# Side-chain replacements in an antibody Fv designed against a Clostridiaceae Se/S carrier-like protein

Target sequence: MSQQGFYVVVFDSTHHAISAEKQLKKEKIAFNVIPTPREITASCGLSIKFNAEVLGTVQKVVEQENIAVKGVYIIEKLHDRKRVTQVS

Starting Fv: VH: QVQLVQSGAEVKKPGASVKVSCRASGYSITDYLFSWVRQAPGQGLEWMGWIDEDIDEEDYSQKLQGRVTMTTDTSTNTVYMELRTLQSDDTAVYYCARGGSESGSYSWFNVMAVWGQGTTVTVSS VL: DVVMTQSPLSLPVTLGQPASISCRSSQSFLNPNLALLINWFQQGPGQSPRRLIYKLSDRDSGVPDRFSGSGSGTDFTLKISRVEAEDVGVYYCMQNLQRRFTFGGGTKVEIK

The two are predicted to dock like this:
């Protein structure tokens, strides 16, 4: 079982998640569209998972494209639970 | 070409449990979301749940919440669905289905792309 | 949960003619323009289901271009521009707008 964390950007609406996915494909970076983790309260059920090395690119794309986000979170697996920390 | 191979047919009595396996080849089950769908005789498709090992998330249909558990075994590259407290109306063909293949990555927009052959579970007294 | 209602339940079709299958979603859990999370599946007699369309209109690999998906709001359509004998079977719409997926009740396509 991996003990690495991953980042998740969470959106205000599904339309913003879809827009982000389309724009991030153009950046040729690794990411996944995932269900929003259960621990994060959000009106949109879709989020984008990515690793730390592309955090700057993700934040730039979201800002430049005026995509409304709820926040960016880091998710870490600790023993038998998840720790969720909002980092922006 | 990419196949999911499910375990064989099962006959169970009411009150028992069944655990159906779905073995993947050629890729890691940790790279994809897996869903389970069942179909009672002469009926339509009924979604049961999904599991994503990579993000440690799962969800189940409201009807089956509390009776179904989906698990993975990465050492055998196998996904499991266990349904407990079986009744006769649980008689169905049970399918596993994997999300789409895009360079070994999963996307929520690309679910249930590859299907197993189905496992018949019969519940009778 | 989001309810998906298909019509018709049975669709007798003439070879070579167009056919259309309708799927309507409930509005209790829908945001406007959530169409990109609508999927279509086909199941031939005695076979496992096969995905035809995902993201509303994207055809899966190997799916002929006579199949097309469209729709918006709560109303979605699968069209077959020119029905062939191999198209017989049951068609299902499915939504994954929320964490819990739901299928429509199915539409049985038969050659008349």
């Amino acid at each position: 079982m991996s003990q690495q964390g991953f980042y998740v950007v969470v959106f205000d609406s599904t339309h913003h998640a879809i827009s982000a996915e389309k724009q991030l494909k153009k950046e040729k970076i690794a990411f996944n569209v995932i269900p929003t983790p259960r621990e994060i309260t959000a009106s949109c059920g879709l989020s984008i998972k990515f690793n730390a090395e592309v955090l700057g690119t993700v934040q730039k794309v979201v800002e430049q494209e005026n995509i409304a986000v709820k926040g960016v979170y880091i998710i870490e697996k600790l023993h038998d639970r998840k720790r969720v920390t909002q980092v922006s | 070409q990419v196949q999911l191979v499910q375990s064989g047919a099962e006959v169970k009595k009411p009150g028992a449990s069944v655990k159906v396996s779905c073995r993947a080849s050629g890729y890691s089950i940790t790279d994809y979301l897996f869903s389970w769908v069942r179909q009672a005789p002469g009926q339509g498709l009924e979604w049961m749940g999904w599991i994503d090992e990579d993000i440690d998330e799962e969800d189940y249909s409201q009807k089956l919440q509390g009776r179904v558990t989906m698990t993975t075994d990465t050492s055998t590259n196998t996904v499991y669905m266990e349904l407990r407290t079986l009744q006769s109306d649980d008689t169905a063909v049970y399918y596993c289905a994997r999300g789409g293949s895009e360079s070994g990555s999963y996307s929520w927009f690309n679910v249930m792309a590859v299907w197993g052959q189905g496992t018949t579970v019969t519940v009778s007294s | 949960d989001v309810v998906m209602t298909q019509s018709p339940l049975s669709l007798p079709v003439t070879l070579g003619q167009p056919a259309s299958i309708s799927c309507r979603s409930s509005q209790s859990f829908l945001n406007p323009n959530l169409a990109l999370l609508i999927n279509w599946f086909q199941q031939g007699p005695g076979q496992s289901p096969r995905r035809l369309i995902y993201k509303l209109s994207d055809r899966d690999s190997g799916v002929p271009d006579r199949f097309s998906g469209s729709g918006s709001g709560t109303d979605f359509t699968l069209k077959i521009s020119r029905v062939e004998a191999e198209d017989v079977g049951v068609y299902y719409c499915m939504q994954n707008l929320q964490r819990r997926f739901t299928f429509g009740g199915g539409t049985k396509v038969e050659i008349k």

The target is a putative Se/S carrier protein-like domain-containing protein from Clostridiaceae. HC and LC mark residues of the antibody's heavy and light chains, numbered sequentially along each chain rather than by an antibody scheme. All structures and changes in binding described here come from computation, not from measurement.

The site spans strands, a loop and a helix of the target. In the starting model, CDR-H2 covers the strand and loop portion. HC I55 rests against target F6, I34, P35 and K49, while HC D54, E57 and D59 form salt bridges among target K49, R38 and K82. CDR-H3 meets the strand at target N32 and V33 through backbone hydrogen bonds from HC Y106 and W108, and reaches target I18 and E21 on the helix through HC F109. LC N33 and L34 touch the helix at target H15 and T14, and LC R99 meets the loop at target T36 and R38.

Trial 1. Replacing S with H at HC position 105 produces no clear predicted change. The serine, in CDR-H3, only grazes target N32. The histidine extends toward target A30 and F31 as well, but its contacts are just as faint, which probably explains why the larger side chain adds little here. The starting design remains the current lead.

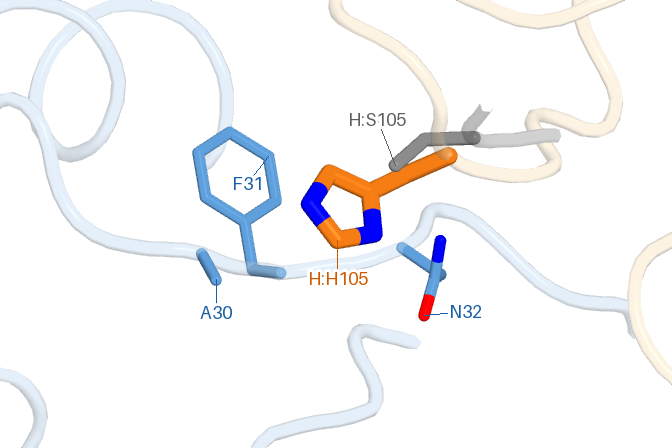
S to H at HC position 105, with the old side chain in gray, the new one in orange, and target A30, F31 and N32 in blue. Throughout, dashed lines are the polar contacts of just the one model drawn; the discussion ignores those that don't recur across predictions.

Trial 2. W to Y at HC position 108 is predicted to be harmless. Tyrosine keeps the main-chain hydrogen bond with target V33 and the packing against target V33, P35 and L46, and it also reaches target I34. Nearby, HC L33 gains contact with target P35, while HC I55 loses contact with target K49. A smaller ring appears to cover this nonpolar patch about as well, and the current lead keeps its tryptophan.

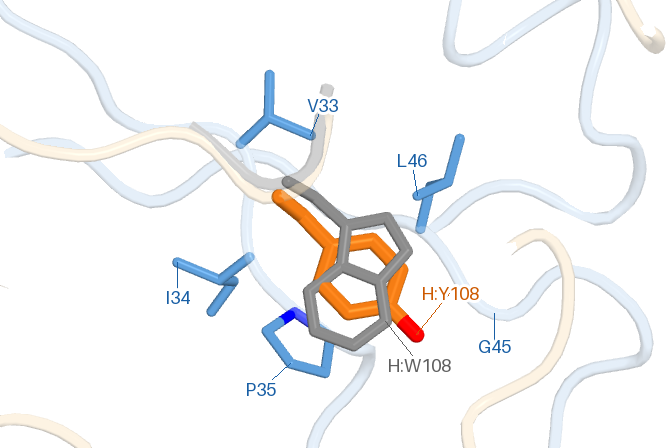
W to Y at HC position 108, with target V33, I34, P35, G45 and L46.

Trial 3. With D to E at HC position 54, the design scores about level with the current lead. Both acids form a salt bridge with target K49, and the longer glutamate also lies against that lysine. The added contact brings no evident advantage, so the replacement is not carried forward.

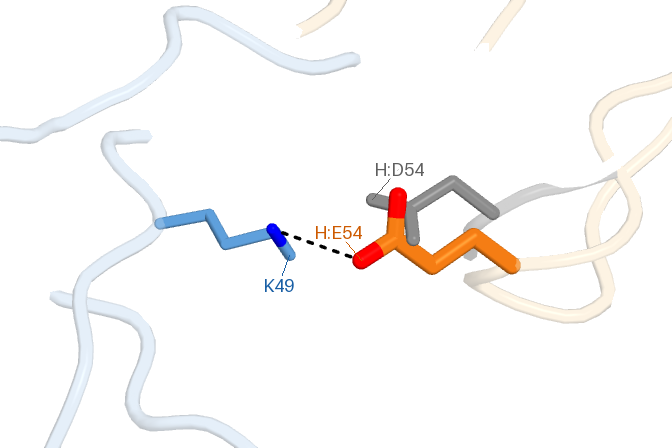
D to E at HC position 54, beside target K49.

Trial 4. D to I at HC position 54 leaves predicted binding essentially unchanged. Isoleucine trades the salt bridge for packing against target K49. Its neighbors also give up some packing: HC I55 with target K49, HC D56 with target K82, and HC E57 with target P37. The salt bridge thus seems dispensable, perhaps because nonpolar contact with the lysine compensates for it. The current lead is unchanged.

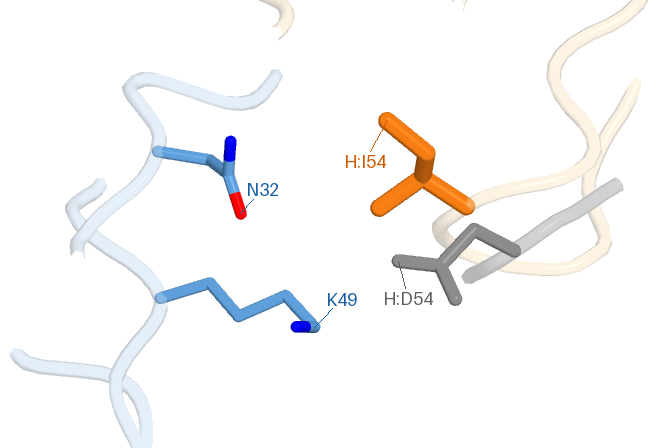
D to I at HC position 54, with target N32 and K49.

Trial 5. E to Q at HC position 57 is predicted to stabilize the complex. The glutamate forms salt bridges with target R38 and K82, but it also sits close to the negative charge of target E39. Glutamine gives up those bridges and hydrogen bonds to target E39, while keeping the contact with target P37 and the hydrogen bond to the backbone of target R38. HC D56 now forms a salt bridge with target K82. The likely benefit is that a repulsion becomes an attraction while a neighbor takes over the lysine. This design becomes the current lead.

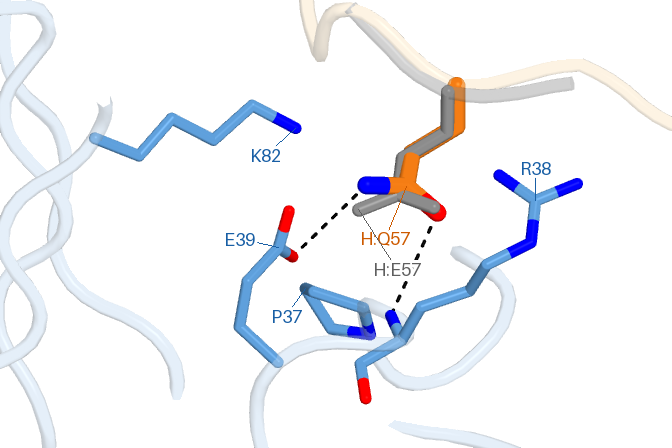
E to Q at HC position 57, among target P37, R38, E39 and K82.

Trial 6. Replacing W with F at HC position 108 gives neither a predicted gain nor a loss. Like tyrosine, phenylalanine preserves the main-chain bond to target V33 and the tryptophan's packing partners, and adds target I34. HC I55 loses its contact with target P35. Since W, Y and F perform alike, the backbone pairing and an aromatic face may matter more than the particular ring. The tryptophan stays.

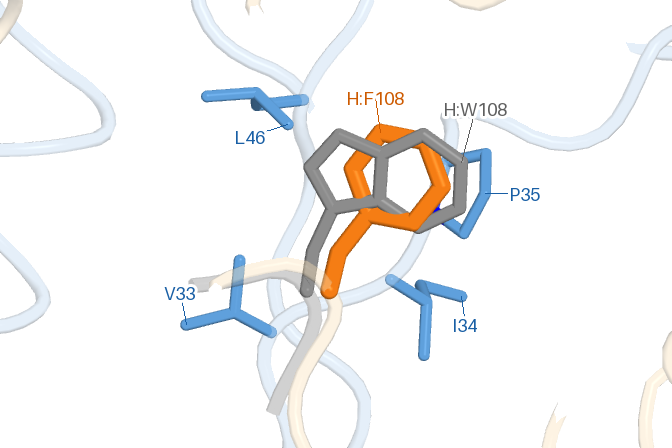
W to F at HC position 108, with target V33, I34, P35 and L46.

Trial 7. L to I at LC position 34 is predicted to be neutral. Either isomer rests against target T14, although LC N31 loses its contact with target H15 in the isoleucine variant. This part of CDR-L1 appears to tolerate a shift in side-chain branching, and the current lead stands.

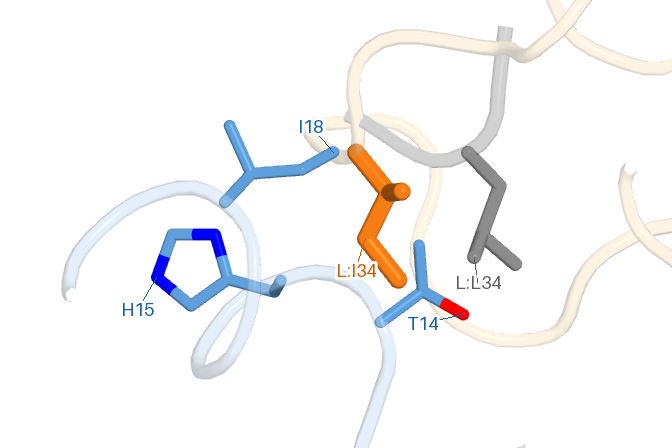
L to I at LC position 34 near target T14, H15 and I18, with the old binder superimposed on the new pose.

Trial 8. D to Y at HC position 54 scores below the current lead. In place of the salt bridge with target K49, tyrosine makes hydrogen bonds and packing contacts with both target N32 and K49. These contacts do not explain the loss, and removal of the charge is an unlikely cause on its own, because isoleucine is tolerated. The ring may be too bulky to sit comfortably here. The aspartate is retained.

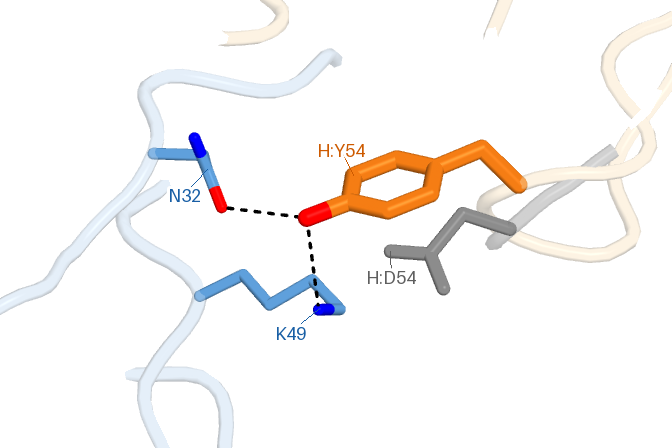
D to Y at HC position 54, with target N32 and K49.

Trial 9. I to L at HC position 55 brings a predicted loss. Leucine touches target F6, I34 and P35, as isoleucine does, but the adjacent HC D56 loses its salt bridge with target K82. One possible reading is that the beta-branched isoleucine fits this hydrophobic patch in a way that also positions its neighbor. The replacement is dropped.

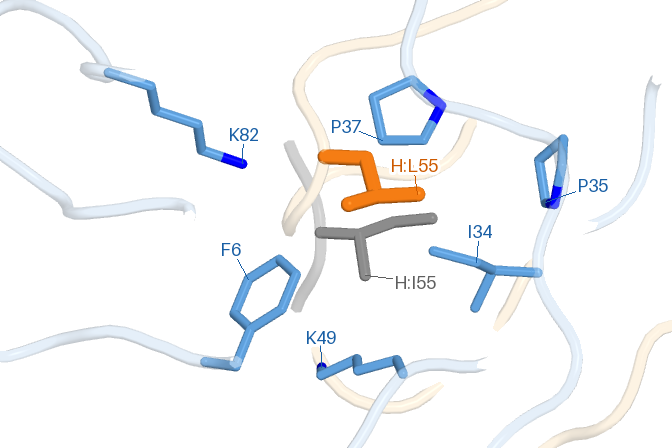
I to L at HC position 55, with target F6, I34, P35, P37, K49 and K82.

Trial 10. N to S at LC position 31 is predicted to be harmless. The asparagine lies against target H15, whereas the shorter serine scarcely reaches it. Weakening this contact has no clear cost, suggesting that it contributes little. The current lead keeps the asparagine.

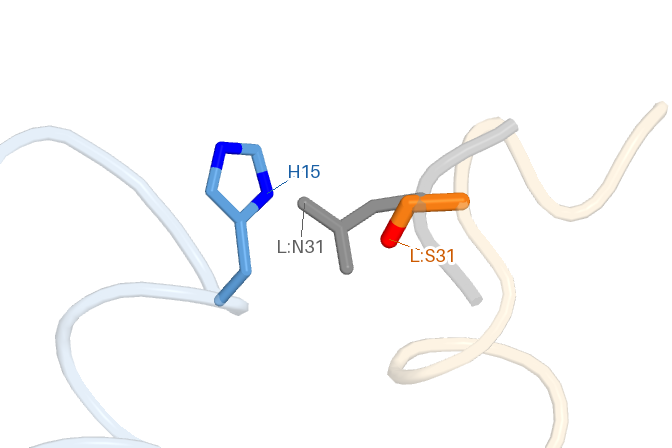
N to S at LC position 31, beside target H15.

Trial 11. Replacing F with L at HC position 109 is predicted to be helpful. Leucine retains the phenylalanine's contacts with target I18 and E21 but no longer reaches target V33. Meanwhile, LC N33 settles against target H15 and gains hydrogen bonds to that residue's backbone and to target S19. The smaller hydrophobic side chain may let the target helix sit more snugly against CDR-L1, so the benefit could arise away from the replaced residue. The design, now carrying HC Q57 and L109, becomes the current lead.

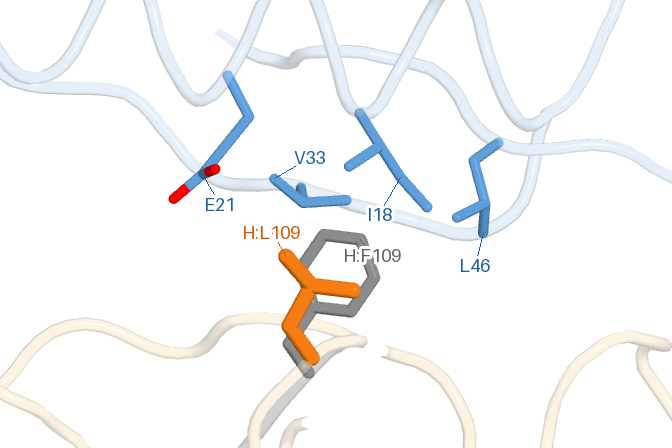
F to L at HC position 109, with target I18, E21, V33 and L46.

Trial 12. D to W at HC position 54 is predicted to destabilize the complex. Tryptophan exchanges the salt bridge for packing against target F6 and K49. HC I55 loses contact with target K49, and HC Q57 loses its hydrogen bond to the backbone of target R38. With E and I tolerated but Y and W disfavored, aromatic bulk is a more plausible problem than loss of charge, although the aromatic residues are tested on later leads. The current lead stands.

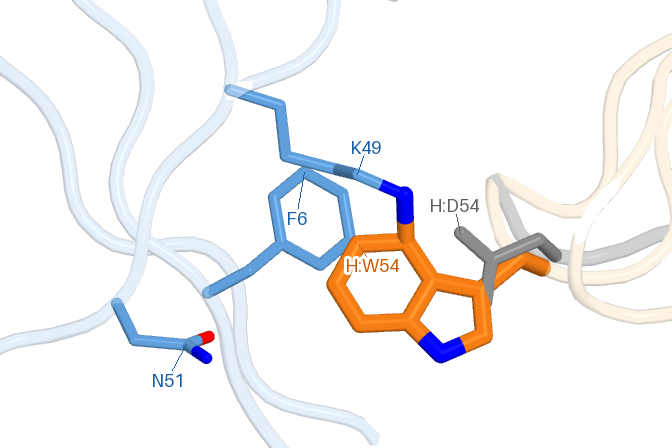
D to W at HC position 54, with target F6, K49 and N51.

Trial 13. E to P at HC position 102 causes a large predicted loss. In the current lead this CDR-H3 glutamate forms a salt bridge with target K25. Proline makes no consistent contact with the target, and LC R99 also loses its packing against target P35. Because proline both removes the charge and restricts the backbone, the cost could come from the missing bridge, an altered loop shape, or both. The glutamate is retained.

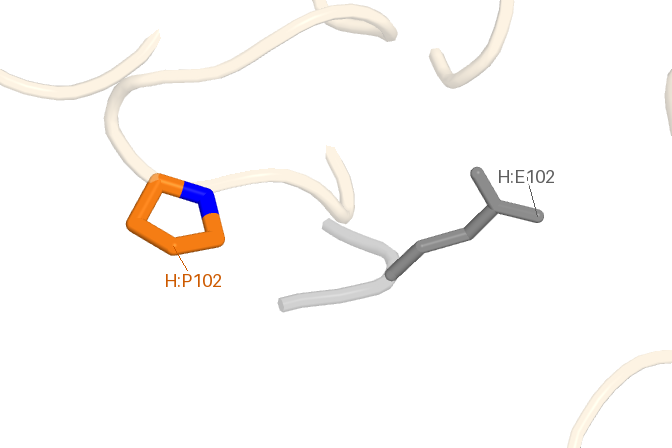
E to P at HC position 102, with the old binder superimposed on the new pose and no target residue near enough to be drawn.

Trial 14. With L to V at LC position 36, the design scores on a par with the current lead. Leucine only brushes target I18 and K22, while valine makes firmer contact with target I18, and HC Y106 gains packing against target N32. In exchange, HC L109 loses target I18, LC N33 loses its bond to the backbone of target H15, and LC R99 loses target P35. These changes appear to cancel, and the replacement is not adopted.

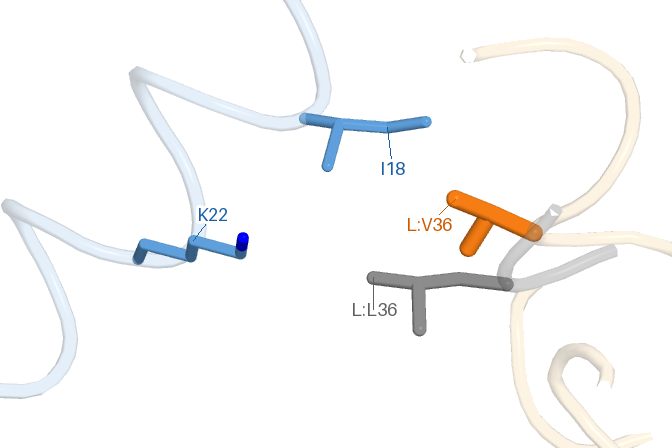
L to V at LC position 36, with target I18 and K22.

Trial 15. S to H at HC position 105, now made alongside HC Q57 and L109, scores above the current lead. Where serine only skims target N32, histidine rests against target A30, and the neighboring HC Y106 gains packing against target N32. The same replacement is neutral in trial 1, so its value seems to depend on the rest of the design. The intervening replacements may position CDR-H3 so that the ring can settle onto the target, though neither is isolated as the cause. This design becomes the current lead.

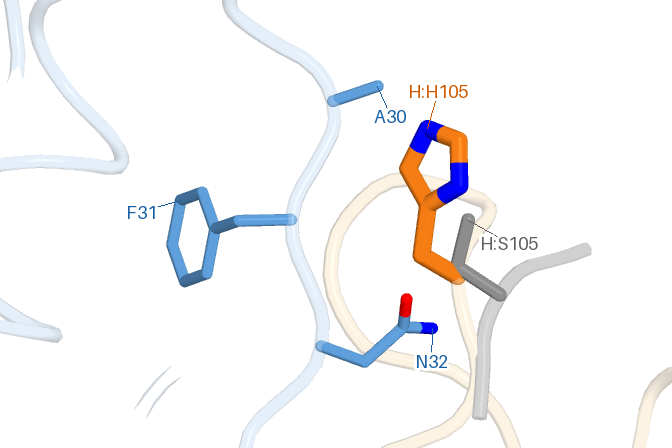
S to H at HC position 105, with target A30, F31 and N32.

Trial 16. D to G at HC position 59 is predicted to be harmful. The aspartate's salt bridge with target R38 disappears, and glycine offers no lasting contact in its place. The losses extend along CDR-H2 to the salt bridge between HC D56 and target K82, the hydrogen bond between HC Q57 and target E39, and the bond from the HC E58 backbone to target R38. The aspartate may anchor this polar network, and glycine's flexibility could loosen it further. The current lead keeps HC D59.

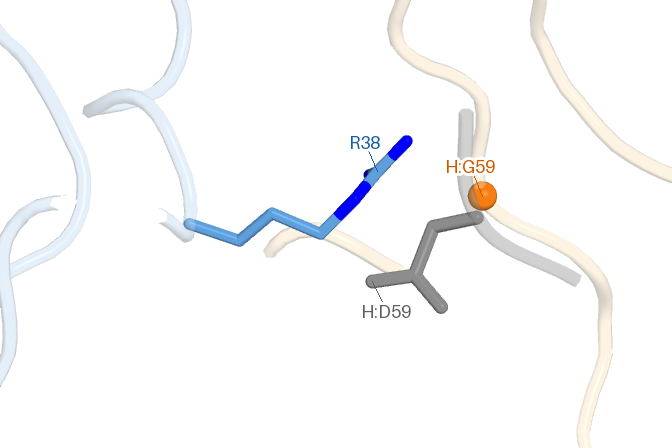
D to G at HC position 59, beside target R38.

Trial 17. L to E at HC position 109 scores far below the current lead. The leucine's packing against target I18 and E21 is lost, and a carboxylate now sits close to the like charge of target E21. HC E102 is no longer near target E21 but also loses its salt bridge with target K25, and LC N33 loses its bond to the backbone of target H15. Repulsion and lost hydrophobic contact probably combine to unsettle the interface along the helix. The replacement is rejected.

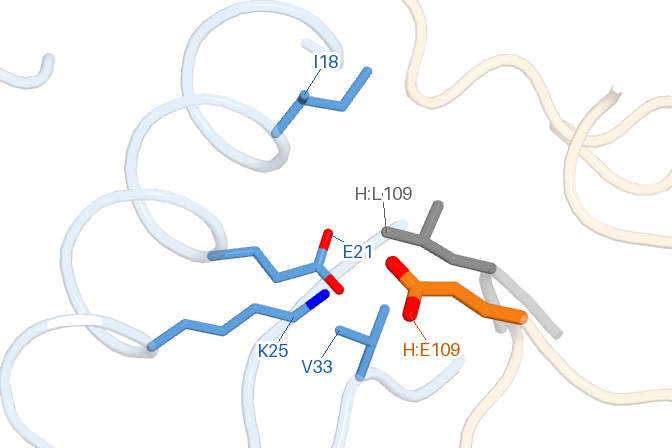
L to E at HC position 109, with target I18, E21, K25 and V33.

The best design overall is the lead from trial 15. It carries E to Q at HC position 57, S to H at HC position 105 and F to L at HC position 109, with the LC unchanged. Its predicted binding is far better than that of the starting design, and its interface is modelled with confidence.

Final Fv: VH: QVQLVQSGAEVKKPGASVKVSCRASGYSITDYLFSWVRQAPGQGLEWMGWIDEDIDQEDYSQKLQGRVTMTTDTSTNTVYMELRTLQSDDTAVYYCARGGSESGHYSWLNVMAVWGQGTTVTVSS VL: DVVMTQSPLSLPVTLGQPASISCRSSQSFLNPNLALLINWFQQGPGQSPRRLIYKLSDRDSGVPDRFSGSGSGTDFTLKISRVEAEDVGVYYCMQNLQRRFTFGGGTKVEIK

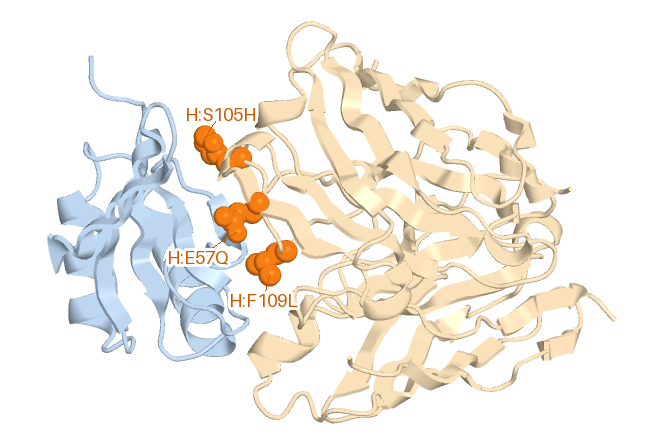
The whole final complex, with the target in pale blue, the binder in pale orange, and the side chains that differ from the start as orange spheres.

At the target loop, the predictions favor a binder that matches charge residue by residue: an acid at HC 59 for target R38, but a neutral amide at HC 57 beside target E39, with HC D56 pairing with target K82. On the strands, they prefer isoleucine to leucine at HC 55, against target F6, I34 and P35. They accept W, Y or F at HC 108, each of which keeps the backbone pairing with target V33. Histidine at HC 105 is favored against target A30 once HC Q57 and L109 are present.

Along the target helix, the predictions favor leucine over phenylalanine at HC 109, against target I18 and E21, and support keeping the glutamate at HC 102 opposite target K25. LC N33 adds hydrogen bonds to this helix in the final model, though it is not itself tested. The conservative replacements at LC 31, 34 and 36 make little difference, and HC 54 accepts D, E or I. The choices predicted to weaken binding most are an acid at HC 109 and proline at HC 102, followed by large aromatic rings at HC 54, leucine at HC 55 and glycine at HC 59.